# Designing a minibinder against a Treponema GIY-YIG protein

The binder covers two helices of a GIY-YIG domain-containing protein from Treponema, along with nearby loop residues. This surface mixes leucines and isoleucines with many charged side chains.

Target sequence: MKEKILTGIEREISILEDIQKDFLDSIKDKGTFDSLEKYKAVHESDCGIYIFYLSNTDFPYSEKEYNEIKKSKSVFLPRFNNQNLNIKMESKKCLYVGSSRKLLSRLAEHFTESHPKTYALHLSEWAKQIEQNITFQILEINKNDASDINNKMQKCEDILWDSLKPILGKQGKK

Starting design, a 65-residue helical minibinder: MSIEEFVHEDGHDVLLNILRRGRHPELLEALMNGEREKAIKIIREHPDDIIEAAEEEYEERKRRQ

Structure prediction before any mutation:
Amino acid sequence: MKEKILTGIEREISILEDIQKDFLDSIKDKGTFDSLEKYKAVHESDCGIYIFYLSNTDFPYSEKEYNEIKKSKSVFLPRFNNQNLNIKMESKKCLYVGSSRKLLSRLAEHFTESHPKTYALHLSEWAKQIEQNITFQILEINKNDASDINNKMQKCEDILWDSLKPILGKQGKK
Amino acid sequence: MSIEEFVHEDGHDVLLNILRRGRHPELLEALMNGEREKAIKIIREHPDDIIEAAEEEYEERKRRQ
Repeated sequence: MKEKILTGIEREISILEDIQKDFLDSIKDKGTFDSLEKYKAVHESDCGIYIFYLSNTDFPYSEKEYNEIKKSKSVFLPRFNNQNLNIKMESKKCLYVGSSRKLLSRLAEHFTESHPKTYALHLSEWAKQIEQNITFQILEINKNDASDINNKMQKCEDILWDSLKPILGKQGKK
Repeated sequence: MSIEEFVHEDGHDVLLNILRRGRHPELLEALMNGEREKAIKIIREHPDDIIEAAEEEYEERKRRQ
């Protein structure tokens, strides 16, 4: 019984390792950008993982204040993770981790005017006072038409979530 | 469904709970670096913590149904 539980977790670890090896040469860190236009200049694949950072400033709202913004606006904002609010890594805070098979379109939804009921960061609605401190990192994936790419990306995103401890958003299957 | 079947089918959720409990930060580091054998060694060195995390996630799944 207990041996099968341990073996089951070891199998999951092996699955994650195999996912990483399958995508080792297909994952490209495109770098970190402060604008969508700069990323567009080096964009090659529309499939990948993206990470939003806040550098050299504090998050501008308490949990209470953020939830009031979420309530008072007709926009679908991500969950606030108060347990992560004050965590810094290399003088940066992680705001959000996501993945997409349509990176440019998804990033535009986070940055600019998007439909209020689109689930996104909606940075234009609340982040004006910190916008100069926001950057994003892109890990592009050169997919080869793999049918399981979404599941593999989600597993990788979830591990990054634990490492980066984002202030906003959910971990795991939604 | 048994807990063993749960871990076999939903091992990712159990692994995420192990990481969320935070008792083994070296496990997260090993996973991020793709160090399979190191990660497996950490699992084997702390069997009671791993089993507790699996049991916790299994019971949470049952409460949601």

None of these binders has been made or assayed, and all structures and outcomes are computed. Mutations always refer to the binder. Each variant is built on the running best and compared with it.

## 1. L16Y and R20F

In the binder's second helix, L16 packs against target D158 and Q171, while R20 grazes D162 and Q171. Together, L16Y and R20F are likely detrimental to binding. The variant has no reliable docked structure. Two aromatic rings may suit this polar patch poorly, but their effects cannot be separated.

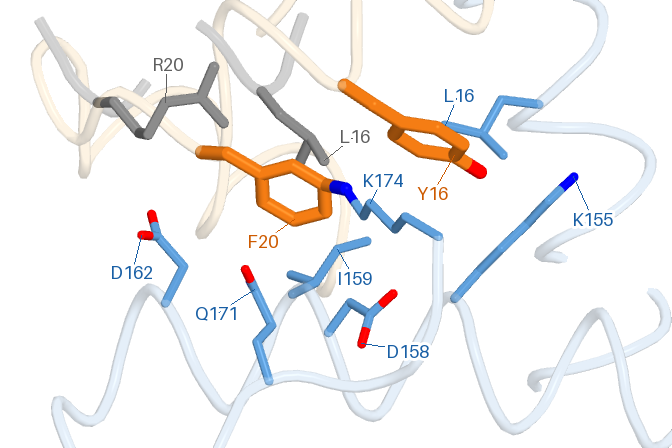
L16Y and R20F near target D158, D162 and Q171, with old side chains gray, new ones orange and target residues blue. Dashes in these pictures mark polar contacts in a single prediction; some don't hold up in repeat predictions, and the text doesn't count them.

## 2. H12V

Binder H12, also in the second helix, hydrogen-bonds to target E12 and D158 and packs against K155. H12V is predicted to weaken binding. The binder's placement becomes uncertain, plausibly because valine's side chain cannot hydrogen-bond to either carboxylate.

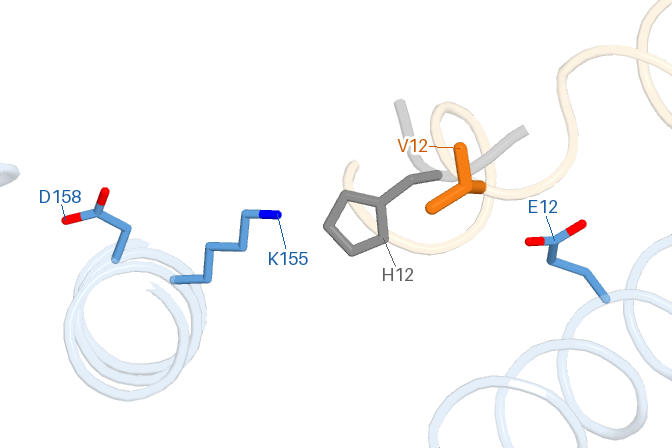
H12V with target E12, K155 and D158.

## 3. E4D

E4, in the binder's first helix, rests against target M1 and K4. With E4D, the computed hold on the target is tighter, and this becomes the running best. Aspartate keeps the negative charge and touches only K4. A shorter side chain may fit better here, though the contacts do not show why.

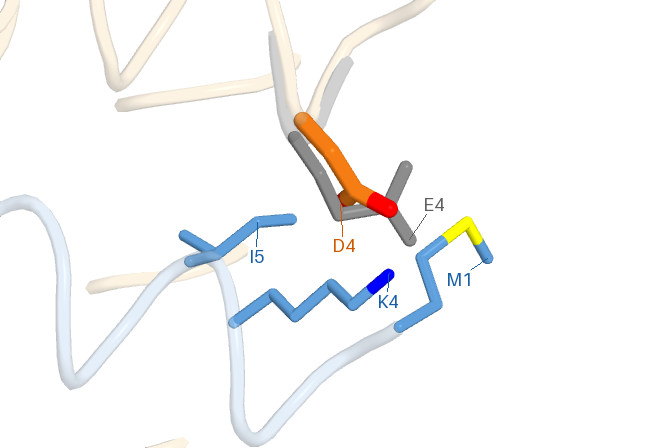
E4D with target M1, K4 and I5.

## 4. H8F and D48L

In the binder's first helix, H8 makes a backbone hydrogen bond with target R11; in its fifth, D48 forms a salt bridge with target K2. Under H8F and D48L, the interface is expected to become much weaker. No dependable pose emerges. Leucine cannot form the salt bridge, but either mutation could be responsible.

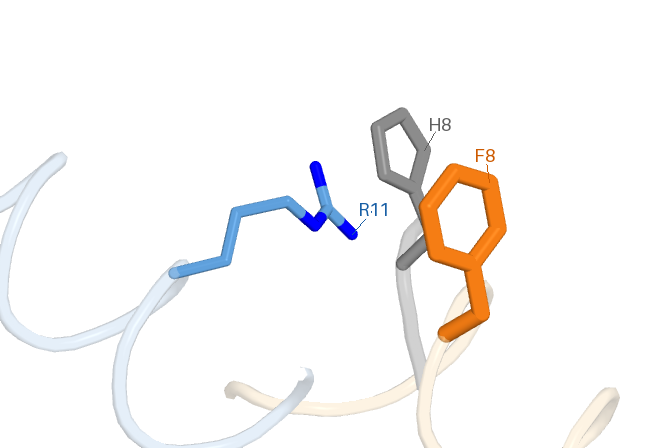
H8F beside target R11.

## 5. H12E and L15W

Binder H12 bonds to target E12 and D158, and nearby binder L15 packs against that same E12. H12E with L15W is likely very detrimental to binding. The complex cannot be modelled confidently. A glutamate facing two acids may be repelled, and tryptophan may crowd the site.

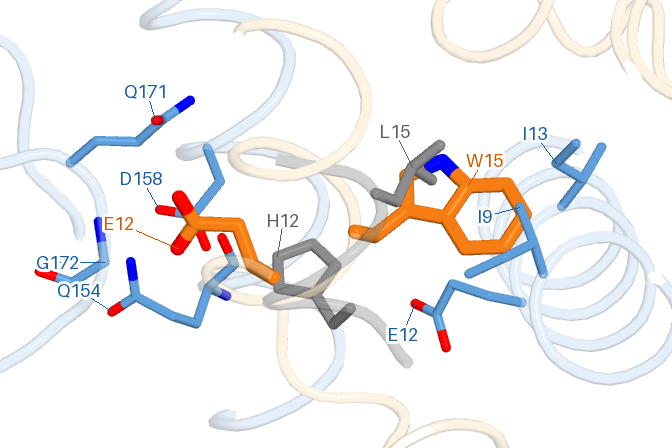
H12E and L15W laid onto the earlier design's pose, near target I9, E12, I13 and D158.

## 6. L15E and R20E

Binder L15 lies against target E12, and binder R20 now hydrogen-bonds to target Q171. L15E and R20E together are predicted to weaken binding greatly. The docking is uncertain. Both add negative charge near target acids, E12 and D162, so repulsion is a reasonable guess.

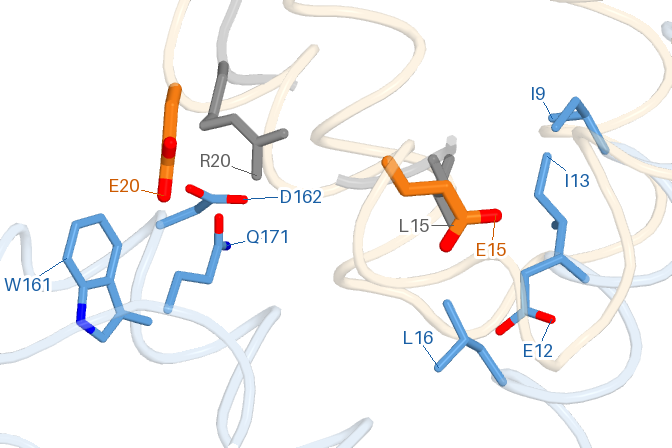
L15E and R20E laid onto the earlier design's pose, near target E12, D162 and Q171.

## 7. I3V and L15F

I3, in the binder's first helix, contacts target M1 and I5, while binder L15 contacts target E12. With I3V and L15F, the modelled hold is much looser. No convincing pose is found. Valine may pack less fully, or phenylalanine may fit leucine's space badly.

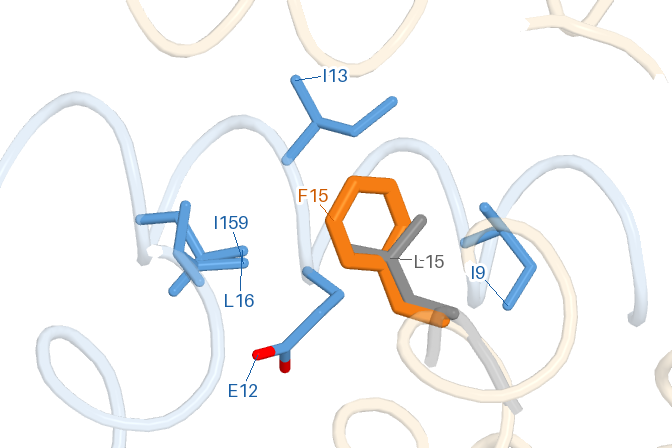
L15F among target I9, E12, I13, L16 and I159.

## 8. R36Y and I40Y

In the binder's fourth helix, R36 hydrogen-bonds to target S14 and forms a salt bridge with E17, while I40 packs against target E10. Under R36Y and I40Y, the predicted interface is about as strong as before, and neither mutation is kept. Y36 lies against target L16 and E17. Y40 packs against target E10, I13 and S14, and hydrogen-bonds to E17 and the S14 backbone. These gains may merely offset the lost arginine interactions.

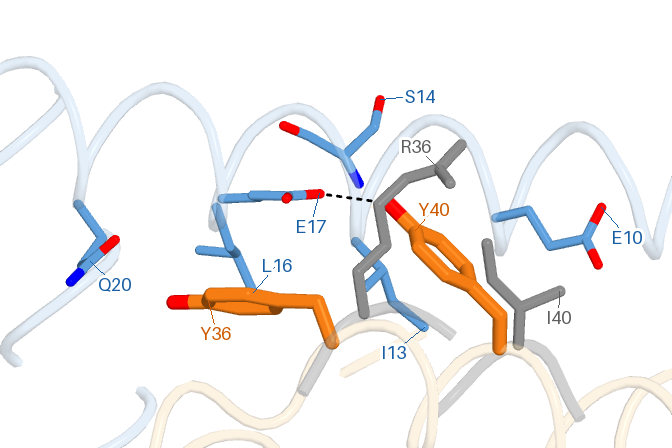
R36Y and I40Y with target E10, I13, S14, L16 and E17.

## 9. H8F

Binder H8, with its backbone hydrogen bond to target R11, now changes alone. H8F is likely detrimental to binding. The pose is unreliable, leaving the cause unclear, since a backbone bond does not itself require histidine.

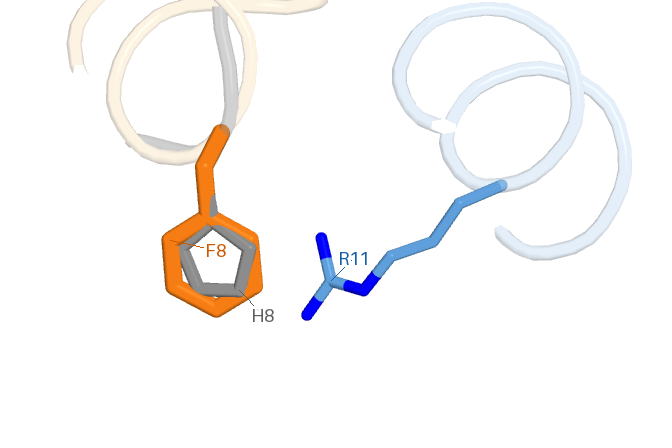
H8F next to target R11.

## 10. H8F and R36Y

Binder H8 bonds to target R11, and binder R36 engages target S14 and E17. Together, H8F and R36Y are predicted to improve binding, and both enter the running best. F8 keeps the backbone bond and also packs against R11. Y36 spreads over target I13, L16, E17 and Q20, hydrogen-bonding to Q20, while binder H12 gains a backbone bond with target E12.

Aromatic rings offer broad surfaces for such packing. Because H8F alone fares worse, its effect apparently depends on context; R36Y is never tried alone.

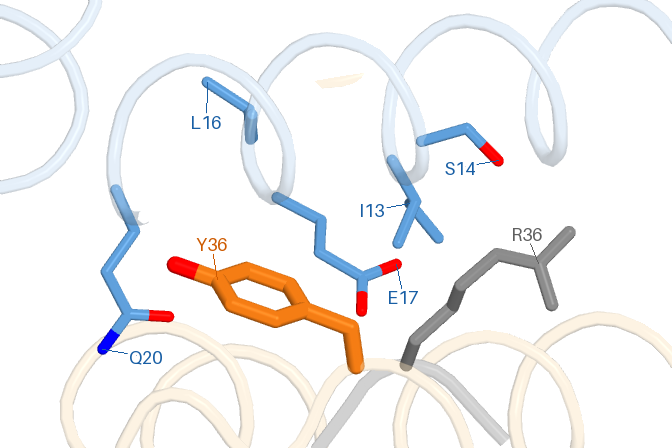
R36Y with target I13, S14, L16, E17 and Q20.

## 11. L28K

L28, in the binder's third helix, packs against target D162 and S163. With L28K, the computed hold is far looser. The lysine sits near the like charge of target K165, and binder H12 and L15 lose contacts with target E12. Repulsion and lost packing may disturb the wider interface.

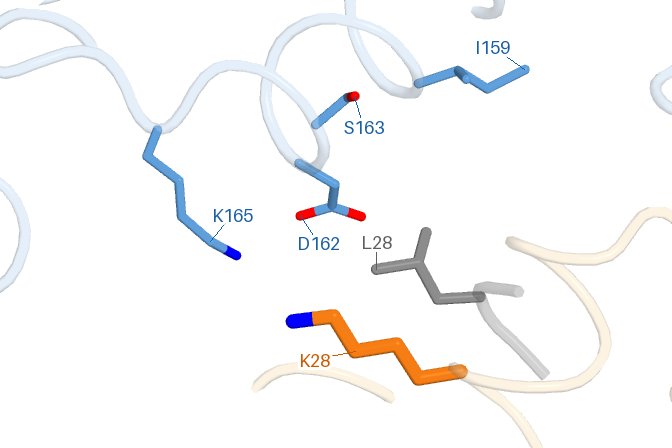
L28K with target I159, D162, S163 and K165.

## 12. I40Y and E60K

Binder I40 touches target E10 and I13; E60, in the binder's fifth helix, has no lasting target contact. Under I40Y and E60K, the interface is expected to become much weaker. Y40 again bonds to target E17 and the S14 backbone, but binder Y36 loses target I13, and K60 stays clear of the target. The tyrosines may compete for space, although E60K could also contribute.

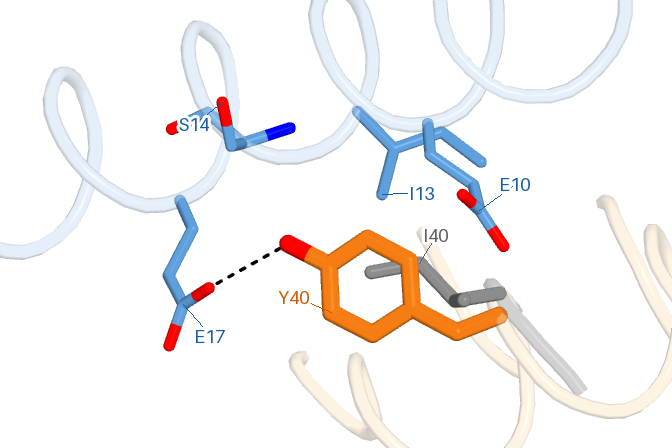
I40Y with target E10, I13, S14 and E17.

## 13. D4E

Binder D4 packs against target K4. Restoring glutamate with D4E is likely very detrimental to binding. The K4 contact persists, and binder M32 even gains one with target I159. The contacts do not explain the drop, but the preference for aspartate agrees with variant 3.

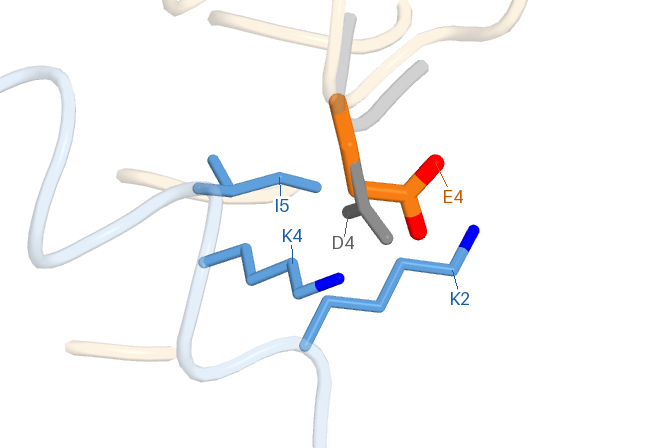
D4E with target K2, K4 and I5.

## 14. L16I

Binder L16 sits against target D158 and Q171. L16I is predicted to weaken binding sharply. The binder no longer docks with confidence. Isoleucine is the same size but branches nearer the backbone, suggesting that shape matters here.

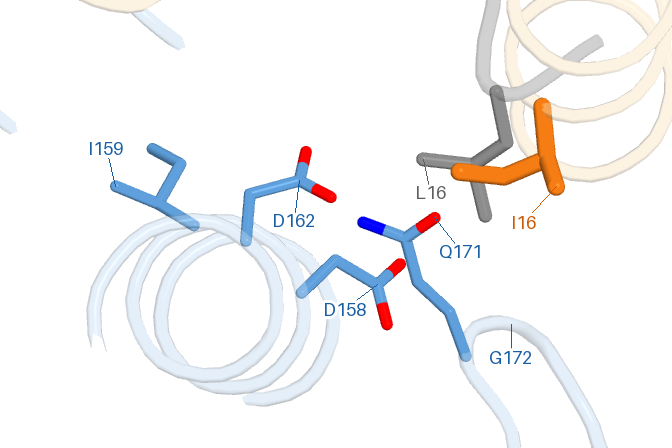
L16I with target D158, I159, D162 and Q171.

## 15. H12F

Binder H12 hydrogen-bonds to target E12 and D158 and leans on E12 and K155. With H12F, the modelled hold is much looser. Phenylalanine touches all three, plus target L16 and I159, but the hydrogen bonds disappear. Binder L15, I18 and L28 also lose contacts. As with valine, a nonpolar side chain seems unable to satisfy the two acids.

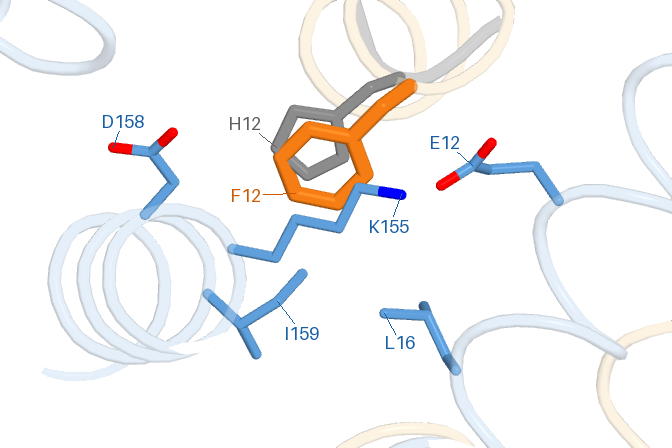
H12F among target E12, L16, K155, D158 and I159.

## 16. R20L

Binder R20 hydrogen-bonds to target Q171. Under R20L, the predicted interface becomes far weaker. Its geometry is uncertain. Leucine lacks both a side-chain hydrogen-bond donor and a positive charge to complement nearby target D162, either of which may matter.

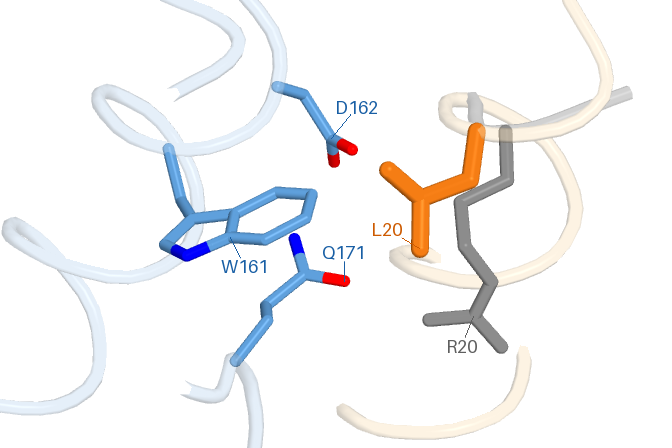
R20L laid onto the earlier design's pose, near target W161, D162 and Q171.

## 17. I18M

I18, in the binder's second helix, packs against target I9. I18M is likely very detrimental to binding. Methionine makes no stable target contact, and target I13 gains contact with binder L15 while losing binder L31. The flexible side chain may fail to hold this hydrophobic cluster in place.

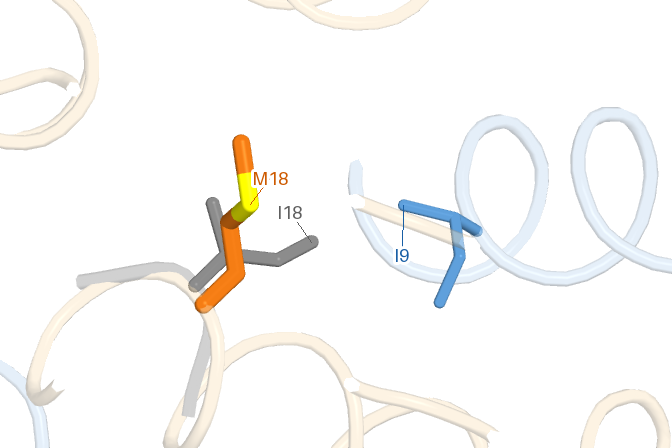
I18M beside target I9.

## 18. I40Y and K41R

Binder I40 packs against target E10 and I13, while its neighbor K41 has no persistent target contact. I40Y with K41R is predicted to weaken binding. Y40 makes its earlier hydrogen bonds, and R41 does not engage the target. Binder Y36 again loses target I13, and binder M32 loses target L160. This fits crowding between the tyrosines, although I40Y is never isolated.

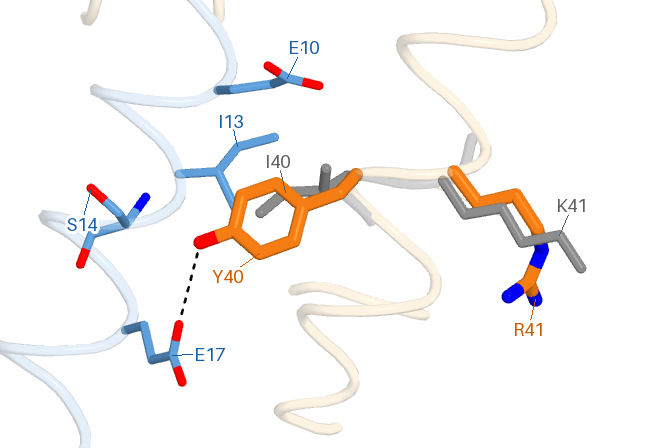
I40Y and K41R, with target E10, I13, S14 and E17.

## 19. R23K and D48L

Neither R23, in a binder loop, nor D48, in the fifth helix, holds a steady target contact in the running best. With R23K and D48L, the computed hold is tighter, and both are carried forward. Neither new residue engages the target, though binder M32 gains target I159 and binder L31 loses target I13. The contacts leave the gain unexplained. Unlike in variant 4, D48 has no salt bridge to lose, which may make its replacement easier.

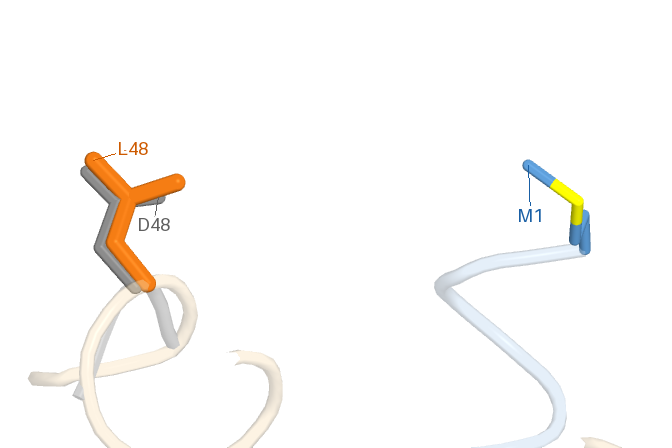
D48L with target M1.

## What this target wants from a binder

The best design is variant 19, carrying E4D, H8F, R23K, R36Y and D48L. Its interface is modelled confidently, and it is predicted to bind far better than the starting design.

Final sequence: MSIDEFVFEDGHDVLLNILRRGKHPELLEALMNGEYEKAIKIIREHPLDIIEAAEEEYEERKRRQ

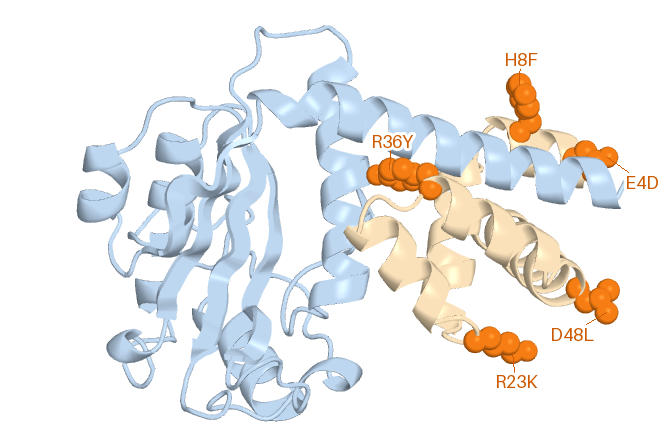
The final complex, with the target pale blue, the binder pale orange and side chains that differ from the start shown as orange spheres.

The predictions favor hydrophobic packing along both target helices. Binder I3, V7, V14, I18, A39, I40, I43, P47, I50 and I51 cover target I5, L6, I9 and I13, while binder L28, L31 and M32 cover the stretch from target I159 to S163. Many of these positions are never varied. Where they are, shape appears important: isoleucine is preferred to methionine at binder position 18, as leucine is to isoleucine at 16.

Polar target residues favor specific partners on the binder: H12 for target E12 and D158, R20 for Q171, and D4 rather than glutamate beside K4. Binder R44, never varied, forms salt bridges with target E3 and E10. The aromatic binder residues F8 and Y36 are favored as a pair, packing against target R11 and the patch from I13 to Q20, respectively.

The predictions argue against nonpolar side chains at binder positions 12 and 20, and against lysine at 28. With less certainty, because these mutations come in pairs, they also discourage acids at 12, 15 and 20, aromatic rings at 15, and tyrosine at 40. Extra contacts at one position are not enough: the favored designs also preserve the hydrogen bonds at binder positions 12 and 20.